# Exploring a minibinder for diadenosine tetraphosphate hydrolase

The target is diadenosine tetraphosphate hydrolase from Bacillaceae.

Target sequence: MDCLICAKHFQNNNILYQDDYWVLTHGPVQSQLLGYLYLEPKRHVENWTEFTDEELRELGPLIKKVETAIQSLIPIERLYSVTISEAVRHIHLHLIPRFEGLNVKGLALIEQATQQKSQSKELSEKDYELFIKKLKEQL

Starting binder: QPPPFDSEEDRQSLLEKIDQLEKAFADDPELQKYIKRMRAAVEKGPEGYKEVLRLALAIVKSAPKGISLSQQSALTAIIYAI

Computed backbone of the complex, before any changes:
Amino acid sequence: MDCLICAKHFQNNNILYQDDYWVLTHGPVQSQLLGYLYLEPKRHVENWTEFTDEELRELGPLIKKVETAIQSLIPIERLYSVTISEAVRHIHLHLIPRFEGLNVKGLALIEQATQQKSQSKELSEKDYELFIKKLKEQL
Amino acid sequence: QPPPFDSEEDRQSLLEKIDQLEKAFADDPELQKYIKRMRAAVEKGPEGYKEVLRLALAIVKSAPKGISLSQQSALTAIIYAI
Repeated sequence: MDCLICAKHFQNNNILYQDDYWVLTHGPVQSQLLGYLYLEPKRHVENWTEFTDEELRELGPLIKKVETAIQSLIPIERLYSVTISEAVRHIHLHLIPRFEGLNVKGLALIEQATQQKSQSKELSEKDYELFIKKLKEQL
Repeated sequence: QPPPFDSEEDRQSLLEKIDQLEKAFADDPELQKYIKRMRAAVEKGPEGYKEVLRLALAIVKSAPKGISLSQQSALTAIIYAI
């Protein structure tokens, strides 16, 4: 096993949600964005054509469930879904909520989240712990 | 595709994430050995990339079960920056 995402899944630490096909984890504090999530297949899949129909059938309802859960905790305007997998080829969807009142949006928000670059450090580890606990209860 | 620390900005960003990883696992001397080697590999520039990947994988595999959210966040930052 030489995949960082497979290794992460095997360690099974701090999983928000998982089912037969999918794993959901929270993005890092460095992104300073509550509700930024990684949605990843359990199976090592590098290309969309490699998914089974069963895996794909479950994906849409899960994304809907995730958006519903985030919205129940913080009002959001959009849930962005981005798939860019170059160095770590295991497919992973970045689910990036754009909250009401947030000054950054679009590609700038996607860059902040995915590159883990924020001009602000307002959110603490405690803020993350509390949010993640509440989010798990909604999933 | 260029290596993840092709620019000085990207390299410094990764070194900052390694600093956070070092702090998050301060009480784990075995992981500290891997983290130190990974920092050295990043400092070599793009030629160290394969060693960075190997060491990152070793760190993730060697992390104990039940780590804190802070520790998981530090590992996550590395996994998705490489």

All structures and binding outcomes here are computed predictions, not measurements.

## Step 1: Binder positions 17, 57 and 63

The swaps are p.Lys17Gln, p.Leu57Ser and p.Ala63Ser. In the parent (the best design so far), Lys17 rests on target Gln116, Leu57 in helix 3 lies against target Asp2 and Leu4, and Ala63 grazes target Gln11. Does this variant bind more tightly or more loosely?

Prediction: More loosely, so the parent stays.

Gln17 hydrogen-bonds to target Gln116 and Ser63 changes little, but Ser57 only brushes the target's N-terminus. Losing leucine's nonpolar surface is a plausible cost.

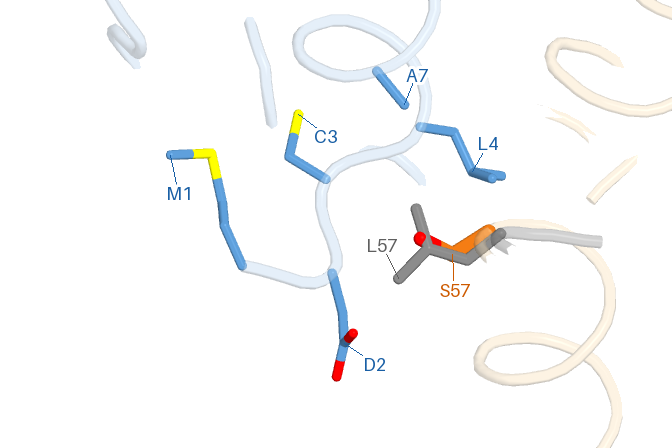
Binder swap p.Leu57Ser, old side chain gray and new orange, with target Met1, Asp2, Cys3, Leu4 and Ala7 in blue. Each close-up shows one of several predicted models, with close polar atoms joined by dashes; only those that persist from model to model count as bonds in the text.

## Step 2: Binder positions 16 and 77

Next come p.Glu16Ala and p.Ala77Ser. Glu16 has no stable target contact, while Ala77 in helix 4 hydrogen-bonds through its backbone to target Gln116. Would you keep this variant or drop it?

Prediction: Either way, binding hardly shifts. The parent stays.

Ala16 also stays clear of the target. Ser77 adds a side-chain hydrogen bond to target Gln116, perhaps worth little because water offers similar bonds.

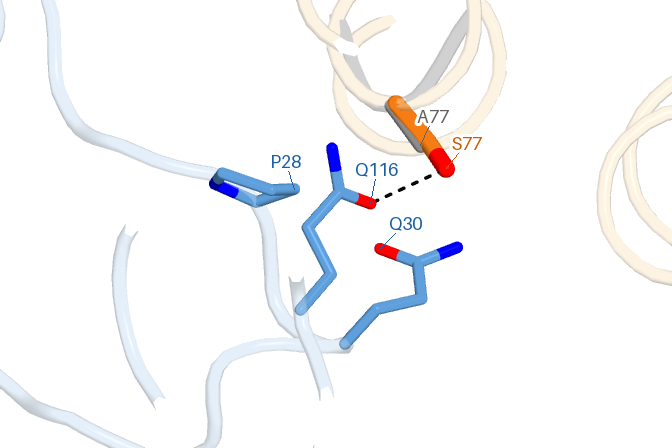
Binder swap p.Ala77Ser with target Pro28, Gln30 and Gln116.

## Step 3: Binder positions 64, 68 and 69

This step combines p.Pro64Ile, p.Ser68Ala and p.Leu69Arg. The backbones of loop residues Pro64 and Ser68 hydrogen-bond to target Asn13 and Asn14, respectively. Leu69, in helix 4, nestles against target Tyr128, Glu129 and Ile132. What is the net effect on binding?

Prediction: A net loss, and the parent stays.

Both loop bonds disappear. Arg69 forms a salt bridge with target Glu125 and a hydrogen bond to target Asn14, but leaves leucine's patch. These polar gains probably cannot repay the lost packing and loop contacts.

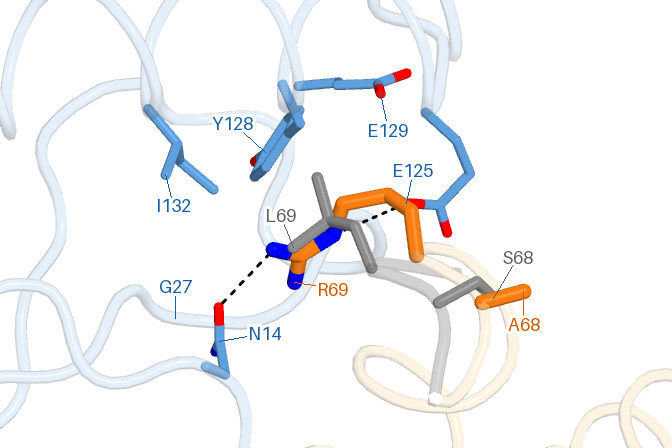
Binder swaps p.Leu69Arg and p.Ser68Ala with target Asn14, Glu125, Tyr128, Glu129 and Ile132.

## Step 4: Binder positions 9, 77 and 82

Consider p.Glu9Asp, p.Ala77Trp and p.Ile82Tyr. Glu9 in helix 1 forms a salt bridge with target Lys117, Ala77 bonds to target Gln116, and the terminal Ile82 grazes target Leu4 and Ala87. Would these swaps help or hurt?

Prediction: Hurt, badly. The parent stays.

No reliable bound arrangement emerges, leaving no contacts to read. Tryptophan may be too bulky for alanine's place, though the shorter acid or the tyrosine could also contribute.

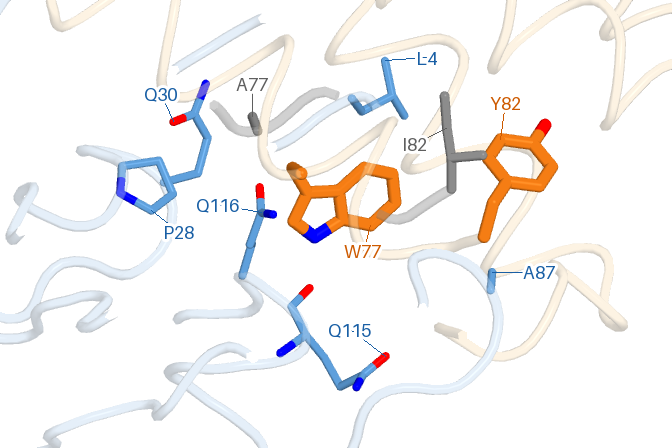
Binder swaps p.Ala77Trp and p.Ile82Tyr overlaid on the parent's pose, with target Leu4, Pro28, Gln30, Ala87, Gln115 and Gln116.

## Step 5: Binder positions 69, 70 and 72

Helix 4 receives p.Leu69Ile, p.Ser70Arg and p.Gln72Ala. Leu69 covers the patch around target Ile132, Ser70 hydrogen-bonds to target Glu125, and Gln72 leans on target Asn14. Where does this variant stand?

Prediction: Far behind the parent, which stays.

The model cannot place the binder with confidence. Removing glutamine's support for target Asn14 may matter, but these neighboring swaps cannot be separated here.

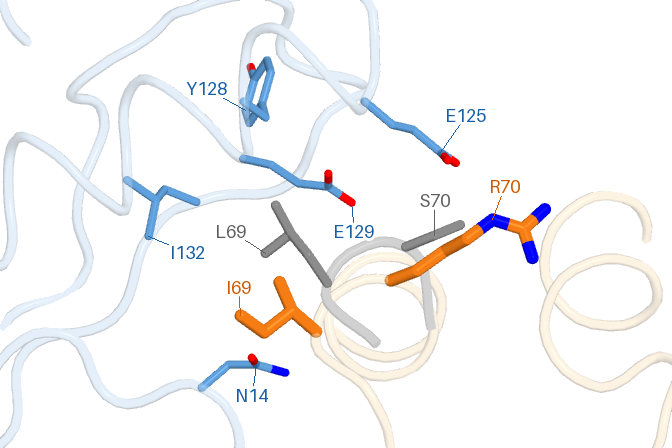
Binder swaps p.Leu69Ile and p.Ser70Arg overlaid on the parent's pose, with target Asn14, Glu125, Tyr128, Glu129 and Ile132.

## Step 6: Binder positions 57, 67 and 69

Now take p.Leu57Lys, p.Ile67Lys and p.Leu69Asn. Leu57 touches target Asp2 and Leu4, and Leu69 the patch around target Ile132. Loop residue Ile67 rests on target Asn13, its backbone bonding to target Asn14. Does binding survive intact?

Prediction: No, it weakens sharply, so the parent stays.

The binder's placement is too uncertain to interpret. Every swap makes a nonpolar side chain polar or charged, which likely undermines packing at several sites together.

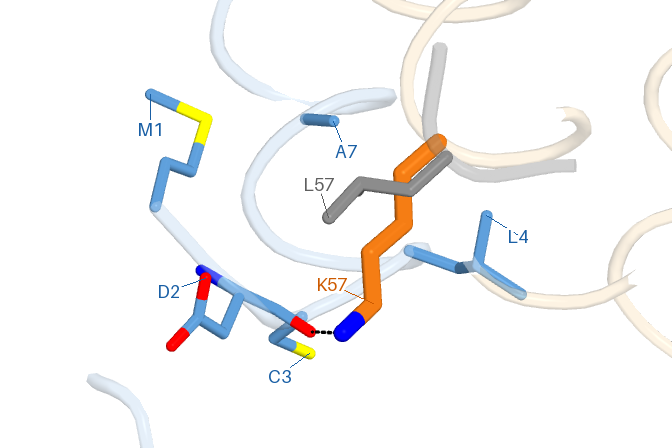
Binder swap p.Leu57Lys with target Met1, Asp2, Cys3, Leu4 and Ala7.

## Step 7: Binder positions 20 and 82

The swaps are p.Gln20Leu and p.Ile82Leu. Gln20 in helix 1 touches and hydrogen-bonds to target Gln30, while Ile82 skims target Leu4 and Ala87. Is binding tighter or looser?

Prediction: Neither; it is about the same. The parent stays.

Leu20 keeps the packing without the hydrogen bond, suggesting that bond is dispensable. Leu82 still makes only glancing contact.

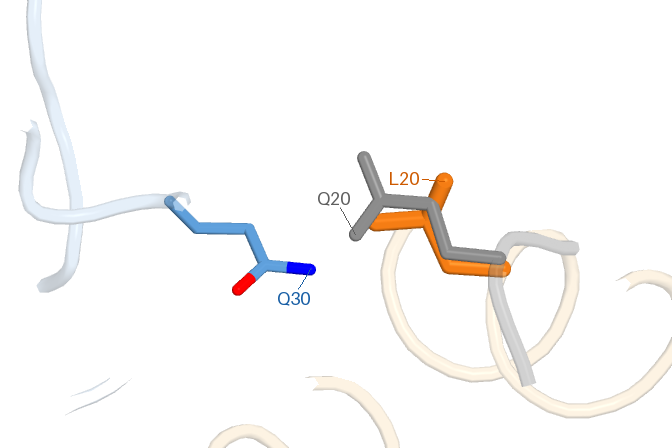
Binder swap p.Gln20Leu with target Gln30.

## Step 8: Binder positions 57, 67 and 79

Here the swaps are p.Leu57Phe, p.Ile67Val and p.Ile79Leu. Leu57 meets target Asp2 and Leu4, Ile67 meets target Asn13 and Asn14, and Ile79 in helix 4 sits against target Leu4 and Lys8. Keep or drop?

Prediction: Drop it; binding suffers greatly. The parent stays.

Val67 and Leu79 retain their partners, while Phe57 trades target Leu4 for Cys3 and Ala7. Such modest changes do not explain so large a loss, though exact shape may matter as much as hydrophobicity.

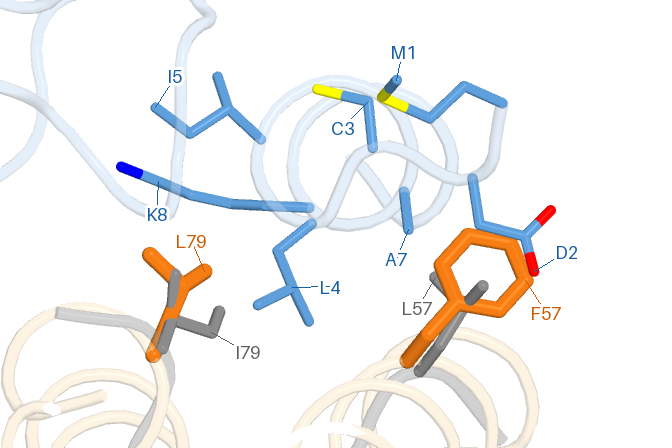
Binder swaps p.Leu57Phe and p.Ile79Leu with target Met1, Asp2, Cys3, Leu4, Ile5, Ala7 and Lys8.

## Step 9: Binder positions 61, 69 and 77

This step joins p.Lys61Arg, p.Leu69Ile and p.Ala77Ser. The backbones of Lys61, in helix 3, and Ala77 bond to target Gln11 and Gln116, respectively. Leu69 contacts target Tyr128, Glu129 and Ile132. What is the net effect?

Prediction: A net gain in binding. This variant becomes the parent, carrying all three swaps forward.

Arg61 adds a hydrogen bond to the backbone of target Met1, Ile69 fits against target Asn14, Glu129 and Ile132, and Ser77 adds its side-chain bond to target Gln116. Arginine's reach and isoleucine's shape may both help, but no swap is isolated.

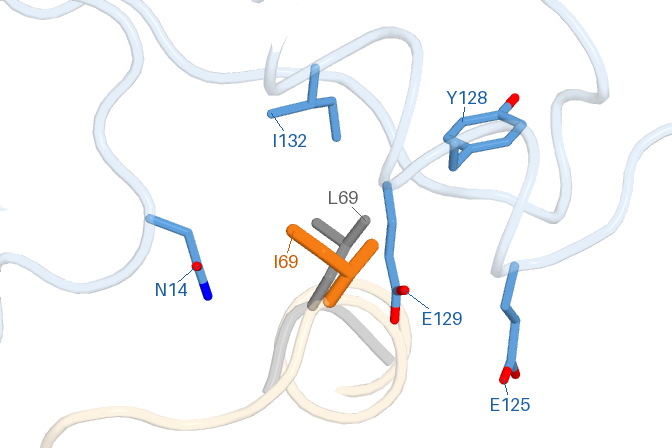
Binder swap p.Leu69Ile with target Asn14, Glu125, Tyr128, Glu129 and Ile132.

## Step 10: Binder positions 66 and 72

Next are p.Gly66Ala and p.Gln72Ala. The backbone of loop residue Gly66 hydrogen-bonds to target Asn13, and Gln72 lies against target Asn14. Would the pair help or hurt?

Prediction: Hurt, severely, so the parent stays.

No dependable complex is modelled. Glycine permits backbone angles that alanine disfavors, so the loop may be strained. Alanine at 72 is also suspect, since it featured in step 5.

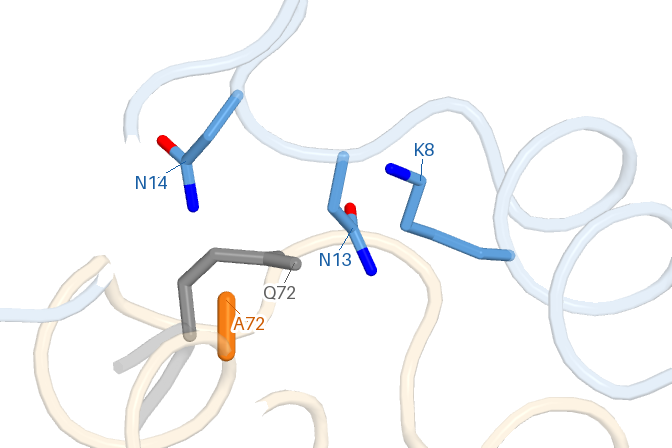
Binder swap p.Gln72Ala overlaid on the parent's pose, with target Lys8, Asn13 and Asn14.

## Step 11: Binder positions 76 and 82

Consider p.Thr76Asp and p.Ile82Leu. Thr76 in helix 4 rests on target Pro28 and Tyr38, while Ile82 just reaches target Ala87. Where does this variant stand?

Prediction: Ahead of the parent, which it replaces, so both swaps carry forward.

Asp76 forms a salt bridge with target Lys8 while still touching Tyr38, and Leu82 settles against target Leu4. The charge pairing is the likelier contributor, since Leu82 brought no evident gain in step 7, although that involved another parent and partner swap.

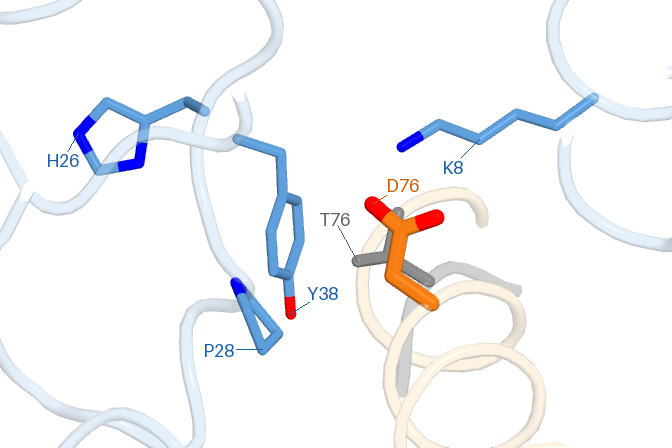
Binder swap p.Thr76Asp with target Lys8, His26, Pro28 and Tyr38.

## Step 12: Binder positions 17 and 70

The swaps are p.Lys17Arg and p.Ser70Arg. Lys17 now only brushes target Gln115 and Gln116, while Ser70 touches target Glu125 and bonds to it through side chain and backbone. Does binding survive intact?

Prediction: Yes, essentially unchanged. The parent stays.

Arg17 bonds to the backbone of target Gln115 and rests on Gln116. Arg70 loses the side-chain bond but keeps the other contacts. Its apparent tolerance here, like that of Ile69 in step 9, points toward Ala72 as the problem in step 5.

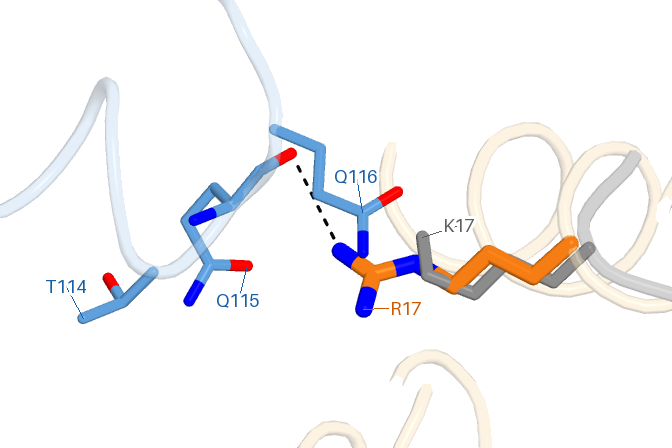
Binder swap p.Lys17Arg with target Thr114, Gln115 and Gln116.

## Step 13: Binder positions 9, 61 and 74

Now take p.Glu9His, p.Arg61Glu and p.Ala74Arg. Glu9 pairs with target Lys117. Arg61 now forms a salt bridge with target Asp2, alongside its backbone bond to target Gln11. Ala74 in helix 4 grazes target Gln30. Is binding tighter or looser?

Prediction: Much looser, so the parent stays.

His9 hydrogen-bonds to target Lys117 and Arg74 pairs with target Glu125, but Glu61 merely skims target Met1. Nearby, binder Val60 and Pro64 lose contacts. Repulsion between Glu61 and target Asp2 may loosen this region, compounded by losing the salt bridge at binder position 9.

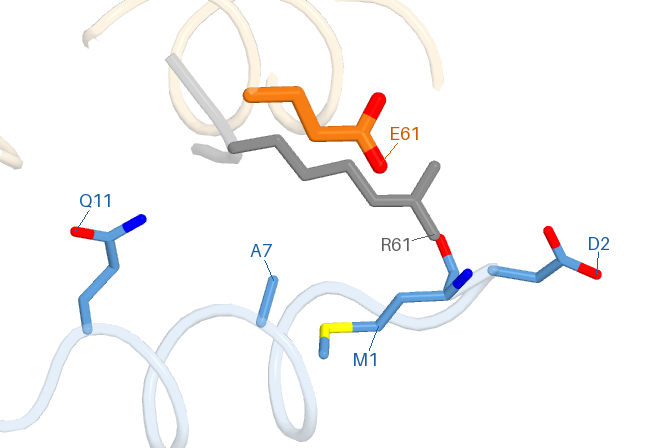
Binder swap p.Arg61Glu with target Met1, Asp2, Ala7 and Gln11.

## Step 14: Binder positions 17, 72 and 82

This step combines p.Lys17Leu, p.Gln72Ala and p.Leu82Asn. Lys17 brushes target Gln115 and Gln116, Gln72 touches and now hydrogen-bonds to target Asn14, and Leu82 lies on target Leu4. Keep or drop?

Prediction: Drop it; binding falls steeply. The parent stays.

Leu17 makes no lasting contact, and polar Asn82 leaves target Leu4. Ala72 still touches target Asn14 but cannot supply glutamine's hydrogen bond, and binder Ile67 loses its bond there too. Gln72 may therefore help organize the loop contacts.

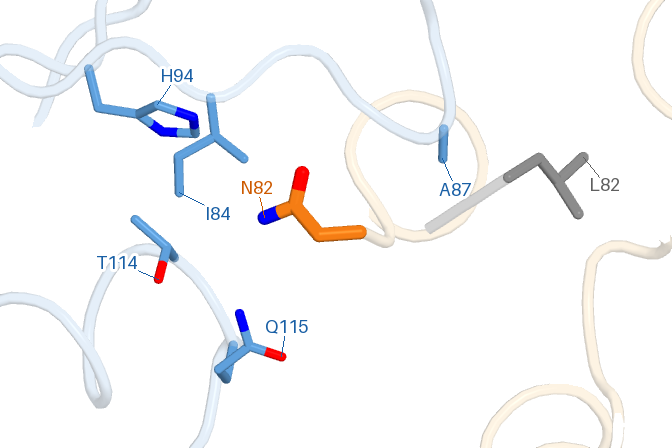
Binder swap p.Leu82Asn, with the parent overlaid on the variant's pose, and target Ile84, Ala87, His94, Thr114 and Gln115.

## Step 15: Binder positions 63, 69 and 77

Next come p.Ala63Glu, p.Ile69Ser and p.Ser77Gly. Ala63 grazes target Gln11, Ile69 covers target Glu125, Tyr128, Glu129 and Ile132, and Ser77 hydrogen-bonds to target Gln30 and Gln116. What is the net effect?

Prediction: A large net loss, and the parent stays.

Glu63 remains peripheral. Ser69 abandons the patch for hydrogen bonds to target Asn14, and Gly77 keeps only its backbone bond. As in step 3, polar contacts seem a poor substitute for packing at 69, and glycine may also destabilize helix 4.

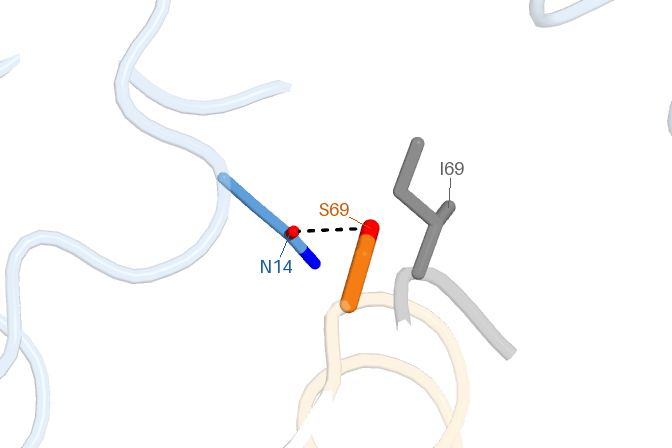
Binder swap p.Ile69Ser, with the parent overlaid on the variant's pose, and target Asn14.

## Step 16: Binder positions 65 and 80

The swaps are p.Lys65Arg and p.Tyr80Val. Loop residue Lys65 skims target Phe10, Gln11 and Asn13. Tyr80 in helix 4 fits against target Ile5, Tyr38, Glu40 and His92 and hydrogen-bonds to target Lys8 and Glu40. Would these help or hurt?

Prediction: Hurt, greatly. The parent stays.

The binder docks differently, with Val80 against target Leu34, Leu130 and Phe131, and Arg65 grazing target Asn103. Valine lacks tyrosine's ring and hydroxyl, so a lost anchor is likelier to be responsible than the conservative loop swap.

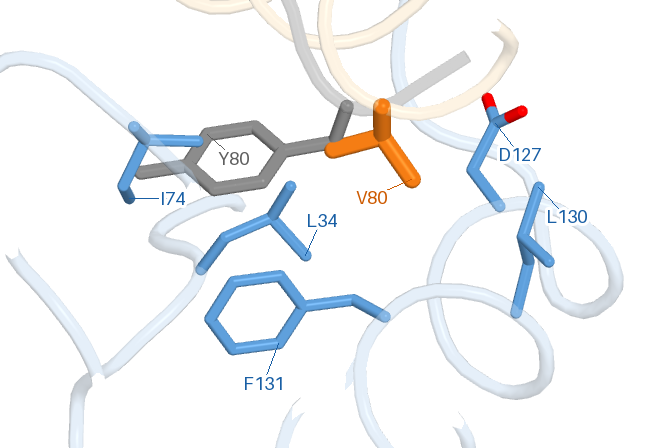
Binder swap p.Tyr80Val, with the parent overlaid on the variant's pose, and target Leu34, Ile74, Asp127, Leu130 and Phe131.

## Step 17: Binder positions 17 and 74

Consider p.Lys17Thr and p.Ala74Arg. Lys17 lightly touches target Gln115 and Gln116, and Ala74 lightly touches target Gln30. Where does this variant stand?

Prediction: Level with the parent, which stays.

Thr17 has no persistent contact, and Arg74 rests on target Gln30. Both positions appear tolerant, suggesting that the loss in step 13 arose mainly at binder position 9, 61 or both.

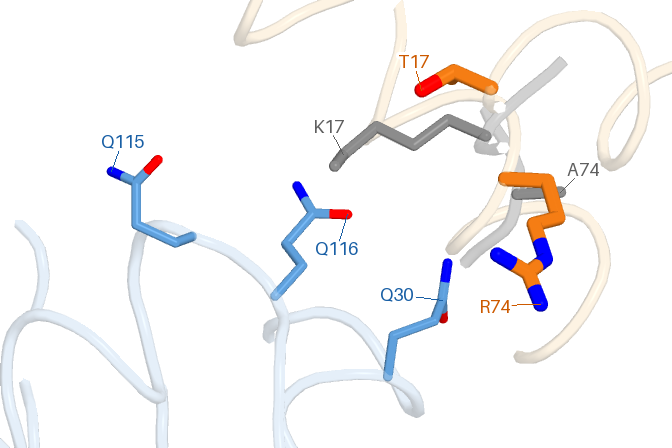
Binder swaps p.Ala74Arg and p.Lys17Thr with target Gln30, Gln115 and Gln116.

## The resulting design

The best design comes from step 11 and carries p.Lys61Arg, p.Leu69Ile, p.Thr76Asp, p.Ala77Ser and p.Ile82Leu. It is predicted to bind far better than the starting binder, with a confidently modelled interface.

Final binder: QPPPFDSEEDRQSLLEKIDQLEKAFADDPELQKYIKRMRAAVEKGPEGYKEVLRLALAIVRSAPKGISISQQSALDSIIYAL

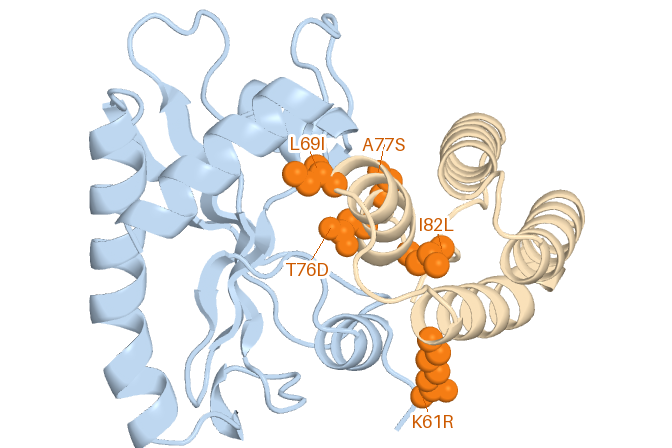
The whole final complex, target pale blue and binder pale orange, with side chains that differ from the start as orange spheres.

## What this target wants

Since swaps came in groups, each position's role is inferred. The predictions favor an interface built on binder helix 4, with Tyr80 supplying a ring and hydroxyl near target Lys8, Tyr38 and Glu40. They favor aliphatic packing from binder Ile69 around target Ile132, and from binder Leu57, Ile79 and Leu82 around target Leu4.

They also favor complementary charges: binder Asp76 with target Lys8, binder Arg61 with target Asp2, and binder Glu9 with target Lys117. Binder Gln72 and the loop through Pro64, Gly66 and Ile67 appear worth preserving for their hydrogen bonds to target Asn13 and Asn14. Binder position 77 suits a small side chain such as serine, while 16, 17, 20, 70 and 74 seem more forgiving.

On the binder, the predictions argue against polar residues at 57, 69 or 82, an aromatic ring at 57, an acid at 61, glycine or great bulk at 77, and shrinking Gln72 or Tyr80.